The target is a DUF4469 domain-containing protein from Parabacteroides goldsteinii.

Target sequence: MIDVIINGTNEEMPTVTTLYDVFTKTTNAKLTPGNTLNGKGNRVKIAGSEDKEVGFFFIDATDETKVVAVPETAISRNEPSNFAFIIPALPNGNYYLEIATQYGGQSTKILKEVRRSRFPYLLQVGSGGSDRPEIE

Starting antibody Fv, with heavy (HC) and light (LC) chains each numbered sequentially: VH: EVQLVESGGGLVQPGGSLRLSCAASGFTFSDHWMSWVRQAPGKGPEWVANIDYRDNITHYVDSVKGRFTISRDNAKNSLYLQMNSLRAEDTAVYYCARGTRRRLEMSYWGQGTLVTVSS VL: DIQMTQSPSSLSASVGDRVTVTCRASEFILFGLNWYQQKPGKAPKVLIYAASVLQSGVPSRFSGSGSGTDFTLTISSLQPEDFATYYCQQYLFDIFTFGQGTKLEIK

Here is the predicted structure of the unmutated complex.
Amino acid sequence: MIDVIINGTNEEMPTVTTLYDVFTKTTNAKLTPGNTLNGKGNRVKIAGSEDKEVGFFFIDATDETKVVAVPETAISRNEPSNFAFIIPALPNGNYYLEIATQYGGQSTKILKEVRRSRFPYLLQVGSGGSDRPEIE
Amino acid sequence: EVQLVESGGGLVQPGGSLRLSCAASGFTFSDHWMSWVRQAPGKGPEWVANIDYRDNITHYVDSVKGRFTISRDNAKNSLYLQMNSLRAEDTAVYYCARGTRRRLEMSYWGQGTLVTVSS
Amino acid sequence: DIQMTQSPSSLSASVGDRVTVTCRASEFILFGLNWYQQKPGKAPKVLIYAASVLQSGVPSRFSGSGSGTDFTLTISSLQPEDFATYYCQQYLFDIFTFGQGTKLEIK
Repeated sequence: MIDVIINGTNEEMPTVTTLYDVFTKTTNAKLTPGNTLNGKGNRVKIAGSEDKEVGFFFIDATDETKVVAVPETAISRNEPSNFAFIIPALPNGNYYLEIATQYGGQSTKILKEVRRSRFPYLLQVGSGGSDRPEIE
Repeated sequence: EVQLVESGGGLVQPGGSLRLSCAASGFTFSDHWMSWVRQAPGKGPEWVANIDYRDNITHYVDSVKGRFTISRDNAKNSLYLQMNSLRAEDTAVYYCARGTRRRLEMSYWGQGTLVTVSS
Repeated sequence: DIQMTQSPSSLSASVGDRVTVTCRASEFILFGLNWYQQKPGKAPKVLIYAASVLQSGVPSRFSGSGSGTDFTLTISSLQPEDFATYYCQQYLFDIFTFGQGTKLEIK
């Protein structure tokens, strides 16, 4: 069986709109390695040919050559408008989340090329307190 | 069927240079993250370098930084390792390997090419 | 850098034995630990990924367990073709790190 491969348009780009760190109960701010991250967006389903690198990727904000992939076995929910996965082991620091997918909006069709999108907010690992300084 | 075939190994003097090649087939080479892994006699594998499908994203093990250069030619489905300033401890079988971020593994390996650095 | 330490470095066993190989990571690992088998003159081959998931085509006598820093590979009933060297491997920042190996010998 040959998959139907289509060319996409700009409006078919994946877009992550919300990230919820279940452990800290925070939105768009923090990551807790080993715990669940819930996400929402448009066209955020991970789909692709066997020969393409699709999925979720954490990119170190200070050195973008440092990438940590979320393996397929860590993804517990994979739907067009929402997802959930276990956050991988990440050293303390700040990260961007990138989604890469060939999902084009239809369950029986994949895009010819991988579409990539970066969530615009920095996500912090290792925060121990509030942003407010302690008052002495 | 994924195939990776290394070539270019041989005997070289310390301080010399050698260029390894890996011919890839059976997959869309330009979409894949590729690596060189070496194995010295009697030792376990040691990752040496990788190159992402996004141009100019490379990583090297510290012992080869500044001496080795990984590169690729997507039009020829080929991976390269330029090895300069070779040392005795670089003696190993060098494998071309395709890793996958989906499973965090090296799932496809070539048969290797032997590099011997000896006076 | 994460260091992977395997034990034992070698062991001798008989066909039919149950054997266990361990791998300890210097730091906590989620998802990235894999097990490989290597026979003389051959490249390594994946047996187990994600600590416990059997690669397709690998006999069910192989199993993996563990999480965090301590991982084990078990062969429930050793066969003649299982005499080989076994390696654990982890992944972080697109870097692969292997353990030093456990050589499994007959007798």

All structures and binding effects described here are computed predictions, not measurements.

## Design 1: HC loops 1 and 2

HC p.Asp31Ser/p.Arg54Tyr ranks far worse than the starting antibody, our first baseline. HC Asp31 forms a salt bridge with target Lys52 but lies near the like-charged Asp51, while HC Arg54 grazes target Val67 and Glu98. The variant has no reliable modelled pose, so its contacts cannot explain the loss.

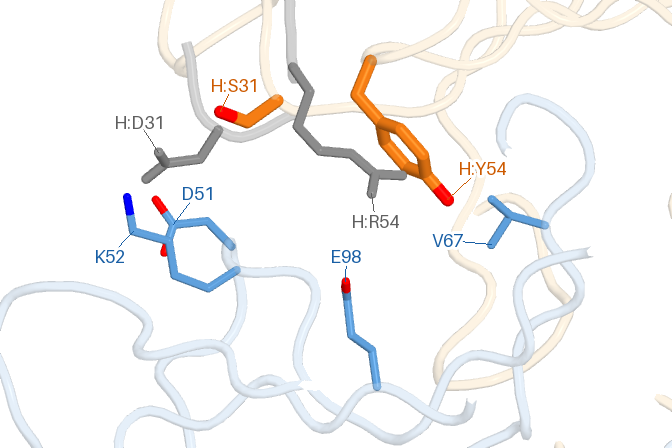
HC p.Asp31Ser/p.Arg54Tyr, with old side chains gray, new ones orange, and target Asp51, Lys52, Val67 and Glu98 blue. In every panel, a dashed line is a polar contact in that particular model; only those that persist from model to model count as bonds in the text.

## Design 2: HC loops 1 and 2 again

HC p.Asp31Ser/p.Trp33Val/p.Arg54Tyr/p.Asp55Arg ranks better and becomes the baseline. HC Ser31 rests against target Lys52 without placing a negative charge near Asp51, and HC Tyr54 packs against target Arg116. The replacements at HC 33 and 55 distinguish this design from the first, yet their contacts do not explain the reversal: neither residue at 33 steadily touches the target, and HC Arg55 approaches the like-charged target Arg118.

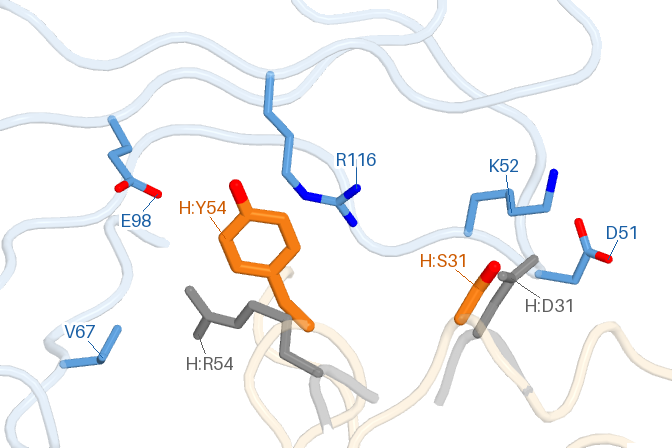
HC p.Asp31Ser/p.Arg54Tyr with target Asp51, Lys52, Val67, Glu98 and Arg116.

## Design 3: HC loop 3 and LC loop 1

With HC p.Thr100Leu/p.Arg102Lys/p.Arg103Tyr and LC p.Phe31Met, computed binding goes down sharply. In the baseline, HC Arg102 and Arg103 form salt bridges with target Glu50 and Glu72, respectively. LC Phe31 covers a hydrophobic patch of target Pro71, Ala74, Ile86 and Pro88. Losing charge pairing or aromatic packing could be responsible, but no dependable pose emerges.

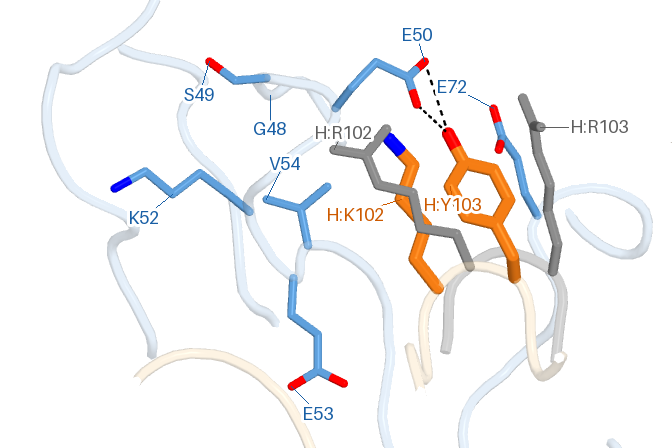
HC p.Arg102Lys/p.Arg103Tyr near target Ser49, Glu50, Lys52 and Glu72.

## Design 4: Three aromatics and an aspartate

HC p.Phe27Ile with LC p.Phe31Val/p.Tyr91Leu/p.Asp94Leu is predicted to bind much more weakly. Of the original residues, only LC Phe31 makes substantial target contact. Valine may be too short to cover its patch, although the other replacements and an uncertain pose leave the cause open.

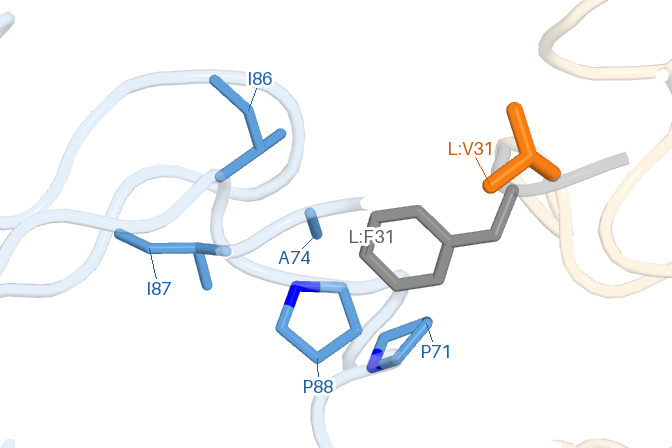
LC p.Phe31Val beside target Pro71, Ala74, Ile86 and Pro88.

## Design 5: HC position 53

HC p.Tyr53Asn ranks about the same and is not kept. The tyrosine packs against target Glu53 and hydrogen-bonds to its backbone and to target Arg116, whereas asparagine only brushes Arg116. These contacts apparently contribute little net benefit.

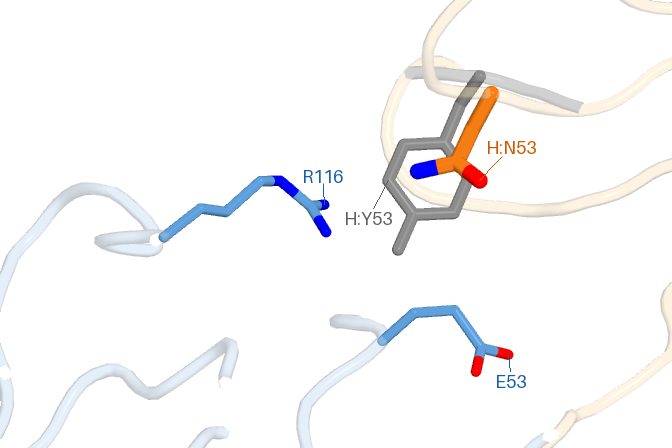
HC p.Tyr53Asn with target Glu53 and Arg116.

## Design 6: HC loops 1 and 3

Computed binding falls steeply for HC p.Thr28Ala/p.Ser31His/p.His32Asp/p.Arg102Asp. In the baseline, HC Thr28 and His32 hydrogen-bond to target Asp51, HC Ser31 touches target Lys52, and HC Arg102 pairs with target Glu50. Two new carboxylates plausibly repel this acidic loop, though the variant cannot be placed with confidence.

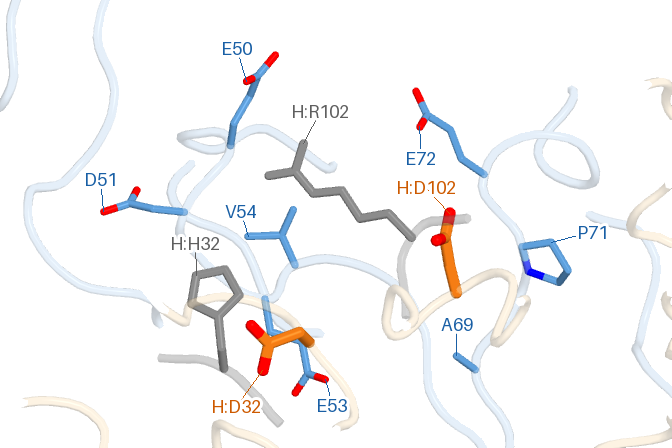
HC p.His32Asp/p.Arg102Asp near target Glu50, Asp51, Glu53 and Glu72.

## Design 7: HC positions 53 and 101

HC p.Tyr53Asp/p.Arg101Glu ranks far worse. HC Arg101 lies against target Phe57 and Ala69, and both original residues hydrogen-bond with target Glu53, the arginine through its backbone. Repulsion from Glu53 is a reasonable inference, with no trustworthy new pose to confirm it.

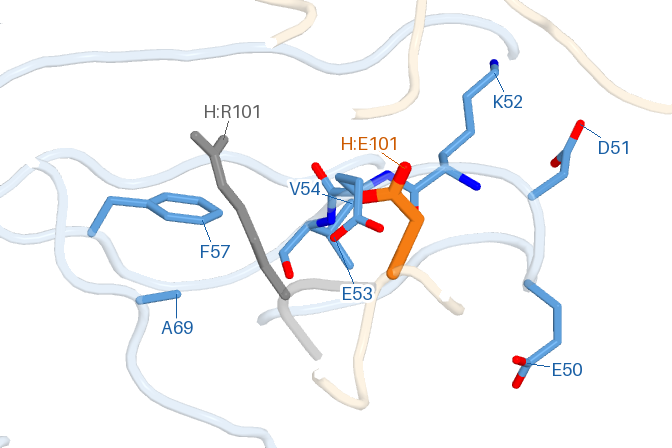
HC p.Arg101Glu laid onto the baseline pose, near target Glu53, Phe57 and Ala69.

## Design 8: LC position 53

LC p.Val53Ala is predicted to bind more weakly. Valine has no stable target contact, and alanine just reaches target Thr73. Elsewhere, HC Tyr53 gains a hydrogen bond to target Glu53, but HC Arg101 loses its bond to that residue and its packing against target Ala69. HC Arg102 also releases the backbone of target Lys52, so the effect seems indirect.

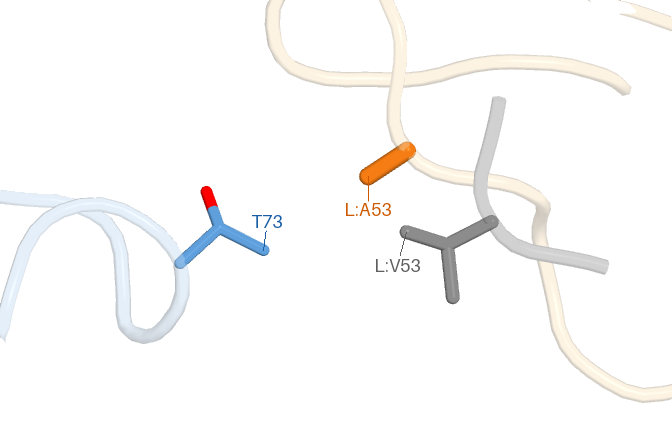
LC p.Val53Ala beside target Thr73.

## Design 9: HC position 32

Computed binding goes up with HC p.His32Asn, which is carried forward. Asparagine keeps histidine's hydrogen bond to the backbone of target Asp51 but gives up packing against Asp51 and Glu53. HC Arg98 gains a salt bridge to target Glu50, and HC Arg101 trades its backbone hydrogen bond to target Glu53 for a salt bridge. The smaller side chain may give these charges room to pair.

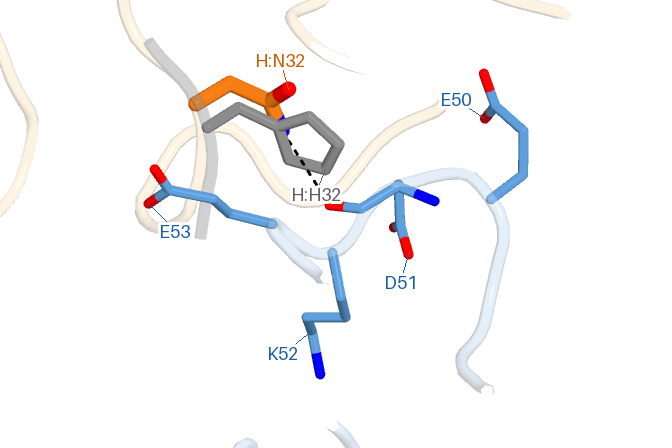
HC p.His32Asn with target Glu50, Asp51, Lys52 and Glu53.

## Design 10: HC position 53 and LC position 30

Combining HC p.Tyr53Arg with LC p.Leu30Ala ranks far worse. HC Arg53 retains none of tyrosine's contacts with target Glu53 and Arg116. LC Ala30 merely skims target Gly34 and Ala89, where leucine packs against both and Pro88. Since design 5 tolerates losing the tyrosine, the shortened LC side chain or the added positive charge is the likelier cause.

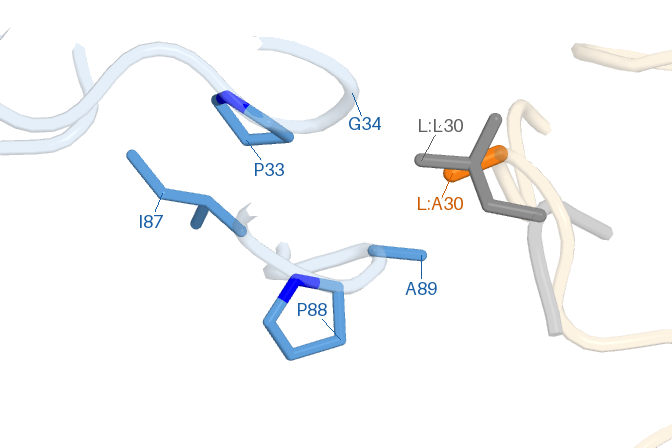
LC p.Leu30Ala near target Gly34, Pro88 and Ala89.

## Design 11: HC loop 2 and LC loops 1 and 2

HC p.Tyr53Pro/p.Ile57Leu with LC p.Phe31Leu/p.Ala50Met is predicted to bind far more weakly. HC Leu57 preserves packing against target Thr65, and LC Met50 reaches target Pro71, but HC Pro53 and LC Leu31 lose steady target contact. Leucine may be a poor substitute for the broad aromatic face, and proline may distort its loop.

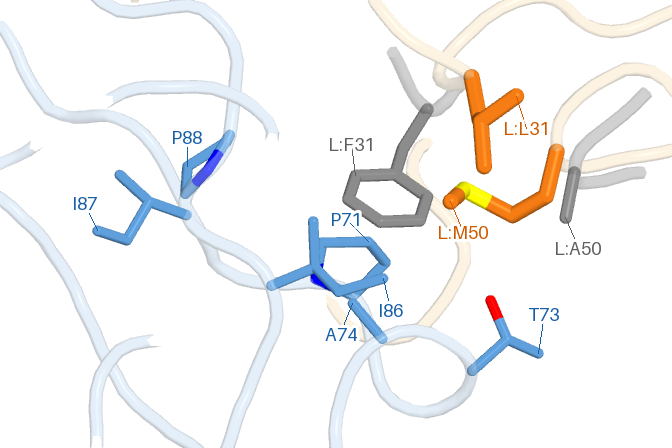
LC p.Phe31Leu/p.Ala50Met with target Pro71, Thr73, Ala74, Ile86 and Pro88.

## Design 12: LC position 52

LC p.Ser52Thr leaves computed binding essentially unchanged, and the baseline stands. Neither side chain touches the target consistently, so the extra methyl group probably has little to act on.

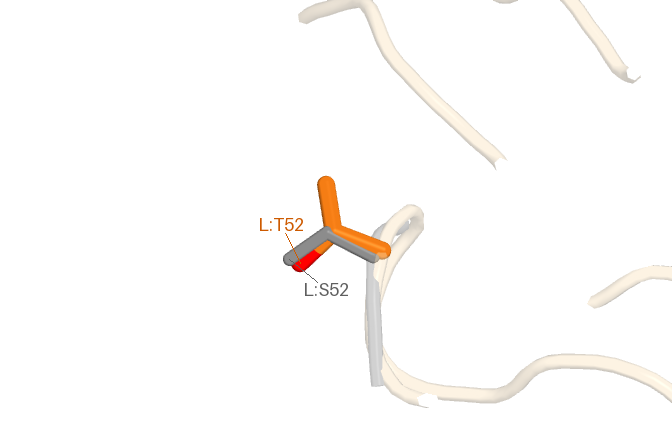
LC p.Ser52Thr, with no target residue close enough to draw.

## Design 13: Loop and framework positions

HC p.Tyr54Leu/p.Arg98Lys with LC p.Tyr49Arg/p.Leu92Gln ranks much worse. In the baseline, HC Tyr54 grazes target Arg116, HC Arg98 pairs with target Glu50, and LC Tyr49 and Leu92 pack against target Thr73 and Pro91, respectively. Without a reliable new pose, the loss cannot be traced to any one contact.

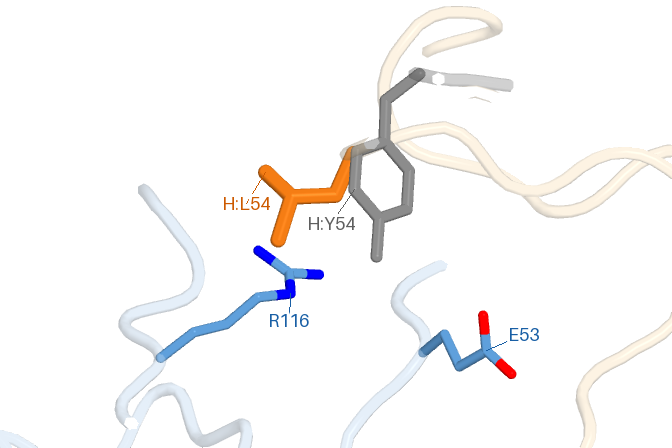
HC p.Tyr54Leu near target Glu53 and Arg116.

## Design 14: HC position 53 revisited

On the current baseline, HC p.Tyr53Asn again ranks about level and is set aside. Hydrogen bonds to target Glu53 and Arg116 fade to glancing contacts, and HC His59 stops packing against target Thr65. Visible contacts are evidently not always important ones.

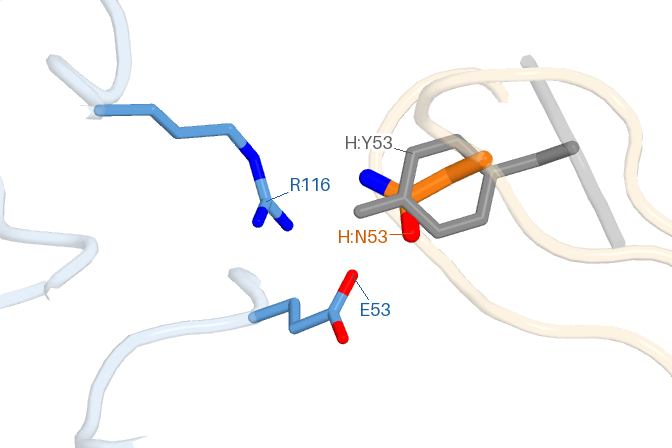
HC p.Tyr53Asn beside target Glu53 and Arg116.

## Design 15: Two HC threonines

HC p.Thr28Ser/p.Thr100Asn is predicted to bind more tightly and becomes the baseline. HC Ser28 keeps the backbone hydrogen bond to target Asp51 and the packing against Lys52, but lacks threonine's side-chain hydrogen bond. Neither residue at HC 100 holds a target contact. The contacts do not account for the gain.

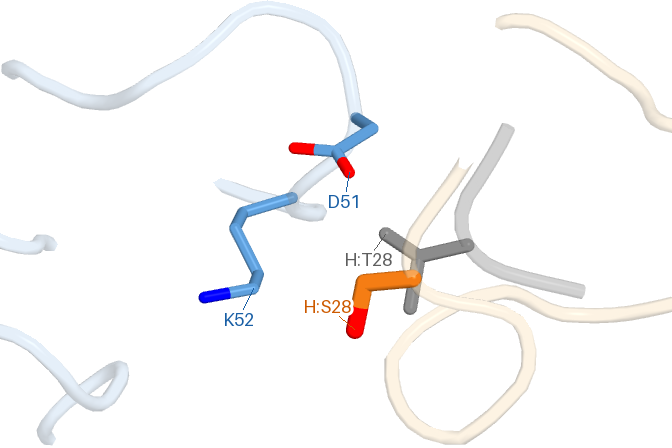
HC p.Thr28Ser with target Asp51 and Lys52.

## Design 16: HC loops 1 and 3 and LC loop 3

For HC p.Phe27Leu/p.Ser31Pro/p.Arg98Lys with LC p.Phe93Val, computed binding drops greatly. HC Leu27 loses packing against target Asp51, although HC Pro31 gains it. HC Lys98 fails to keep the salt bridge to target Glu50, and LC Val93 retains target Lys66 and Val68 but misses Pro91. Shorter reach may explain these losses, though no replacement is isolated.

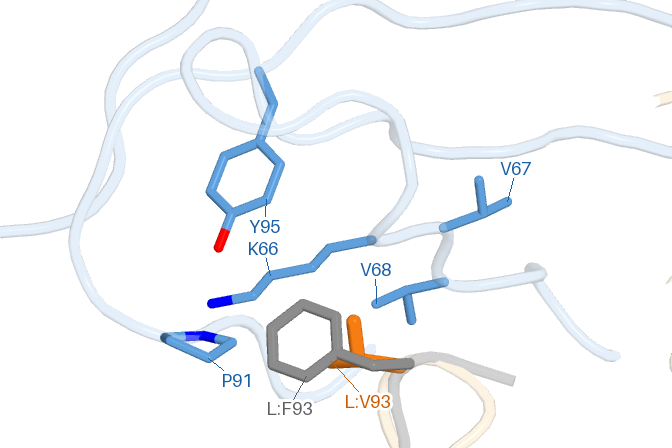
LC p.Phe93Val near target Lys66, Val68 and Pro91.

## The resulting antibody

Design 15 is the best overall and ranks far better than the start, with a confidently modelled interface. It carries HC p.Thr28Ser/p.Asp31Ser/p.His32Asn/p.Trp33Val/p.Arg54Tyr/p.Asp55Arg/p.Thr100Asn and an unchanged LC.

Final sequence: VH: EVQLVESGGGLVQPGGSLRLSCAASGFSFSSNVMSWVRQAPGKGPEWVANIDYYRNITHYVDSVKGRFTISRDNAKNSLYLQMNSLRAEDTAVYYCARGNRRRLEMSYWGQGTLVTVSS VL: DIQMTQSPSSLSASVGDRVTVTCRASEFILFGLNWYQQKPGKAPKVLIYAASVLQSGVPSRFSGSGSGTDFTLTISSLQPEDFATYYCQQYLFDIFTFGQGTKLEIK

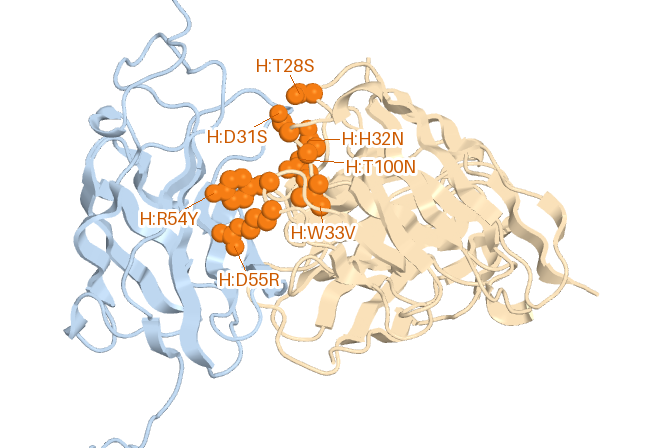
The final complex, with the target pale blue, the binder pale orange, and side chains differing from the start as orange spheres.

The predictions favor arginines at HC 98, 101 and 103 to pair with target Glu50, Glu53 and Glu72, and another at HC 102 to hydrogen-bond to the target backbone at Ser49 and Lys52. Small, neutral polar residues at HC 28, 31 and 32 appear to suit target Asp51 and Lys52, although only HC Asn32 is tested alone.

They also favor large hydrophobic LC side chains: Leu30 against target Gly34, Pro88 and Ala89; Phe31 against target Pro71, Ala74, Ile86 and Pro88; and Phe93 against target Lys66, Val68 and Pro91. HC 53 tolerates asparagine and LC 52 threonine, whereas LC 53 prefers valine to alanine. Judging from combined replacements, the changes to avoid are adding acids near target Glu50 to Glu53, exchanging the HC loop 3 arginines even for lysine, and shrinking the hydrophobic LC contacts.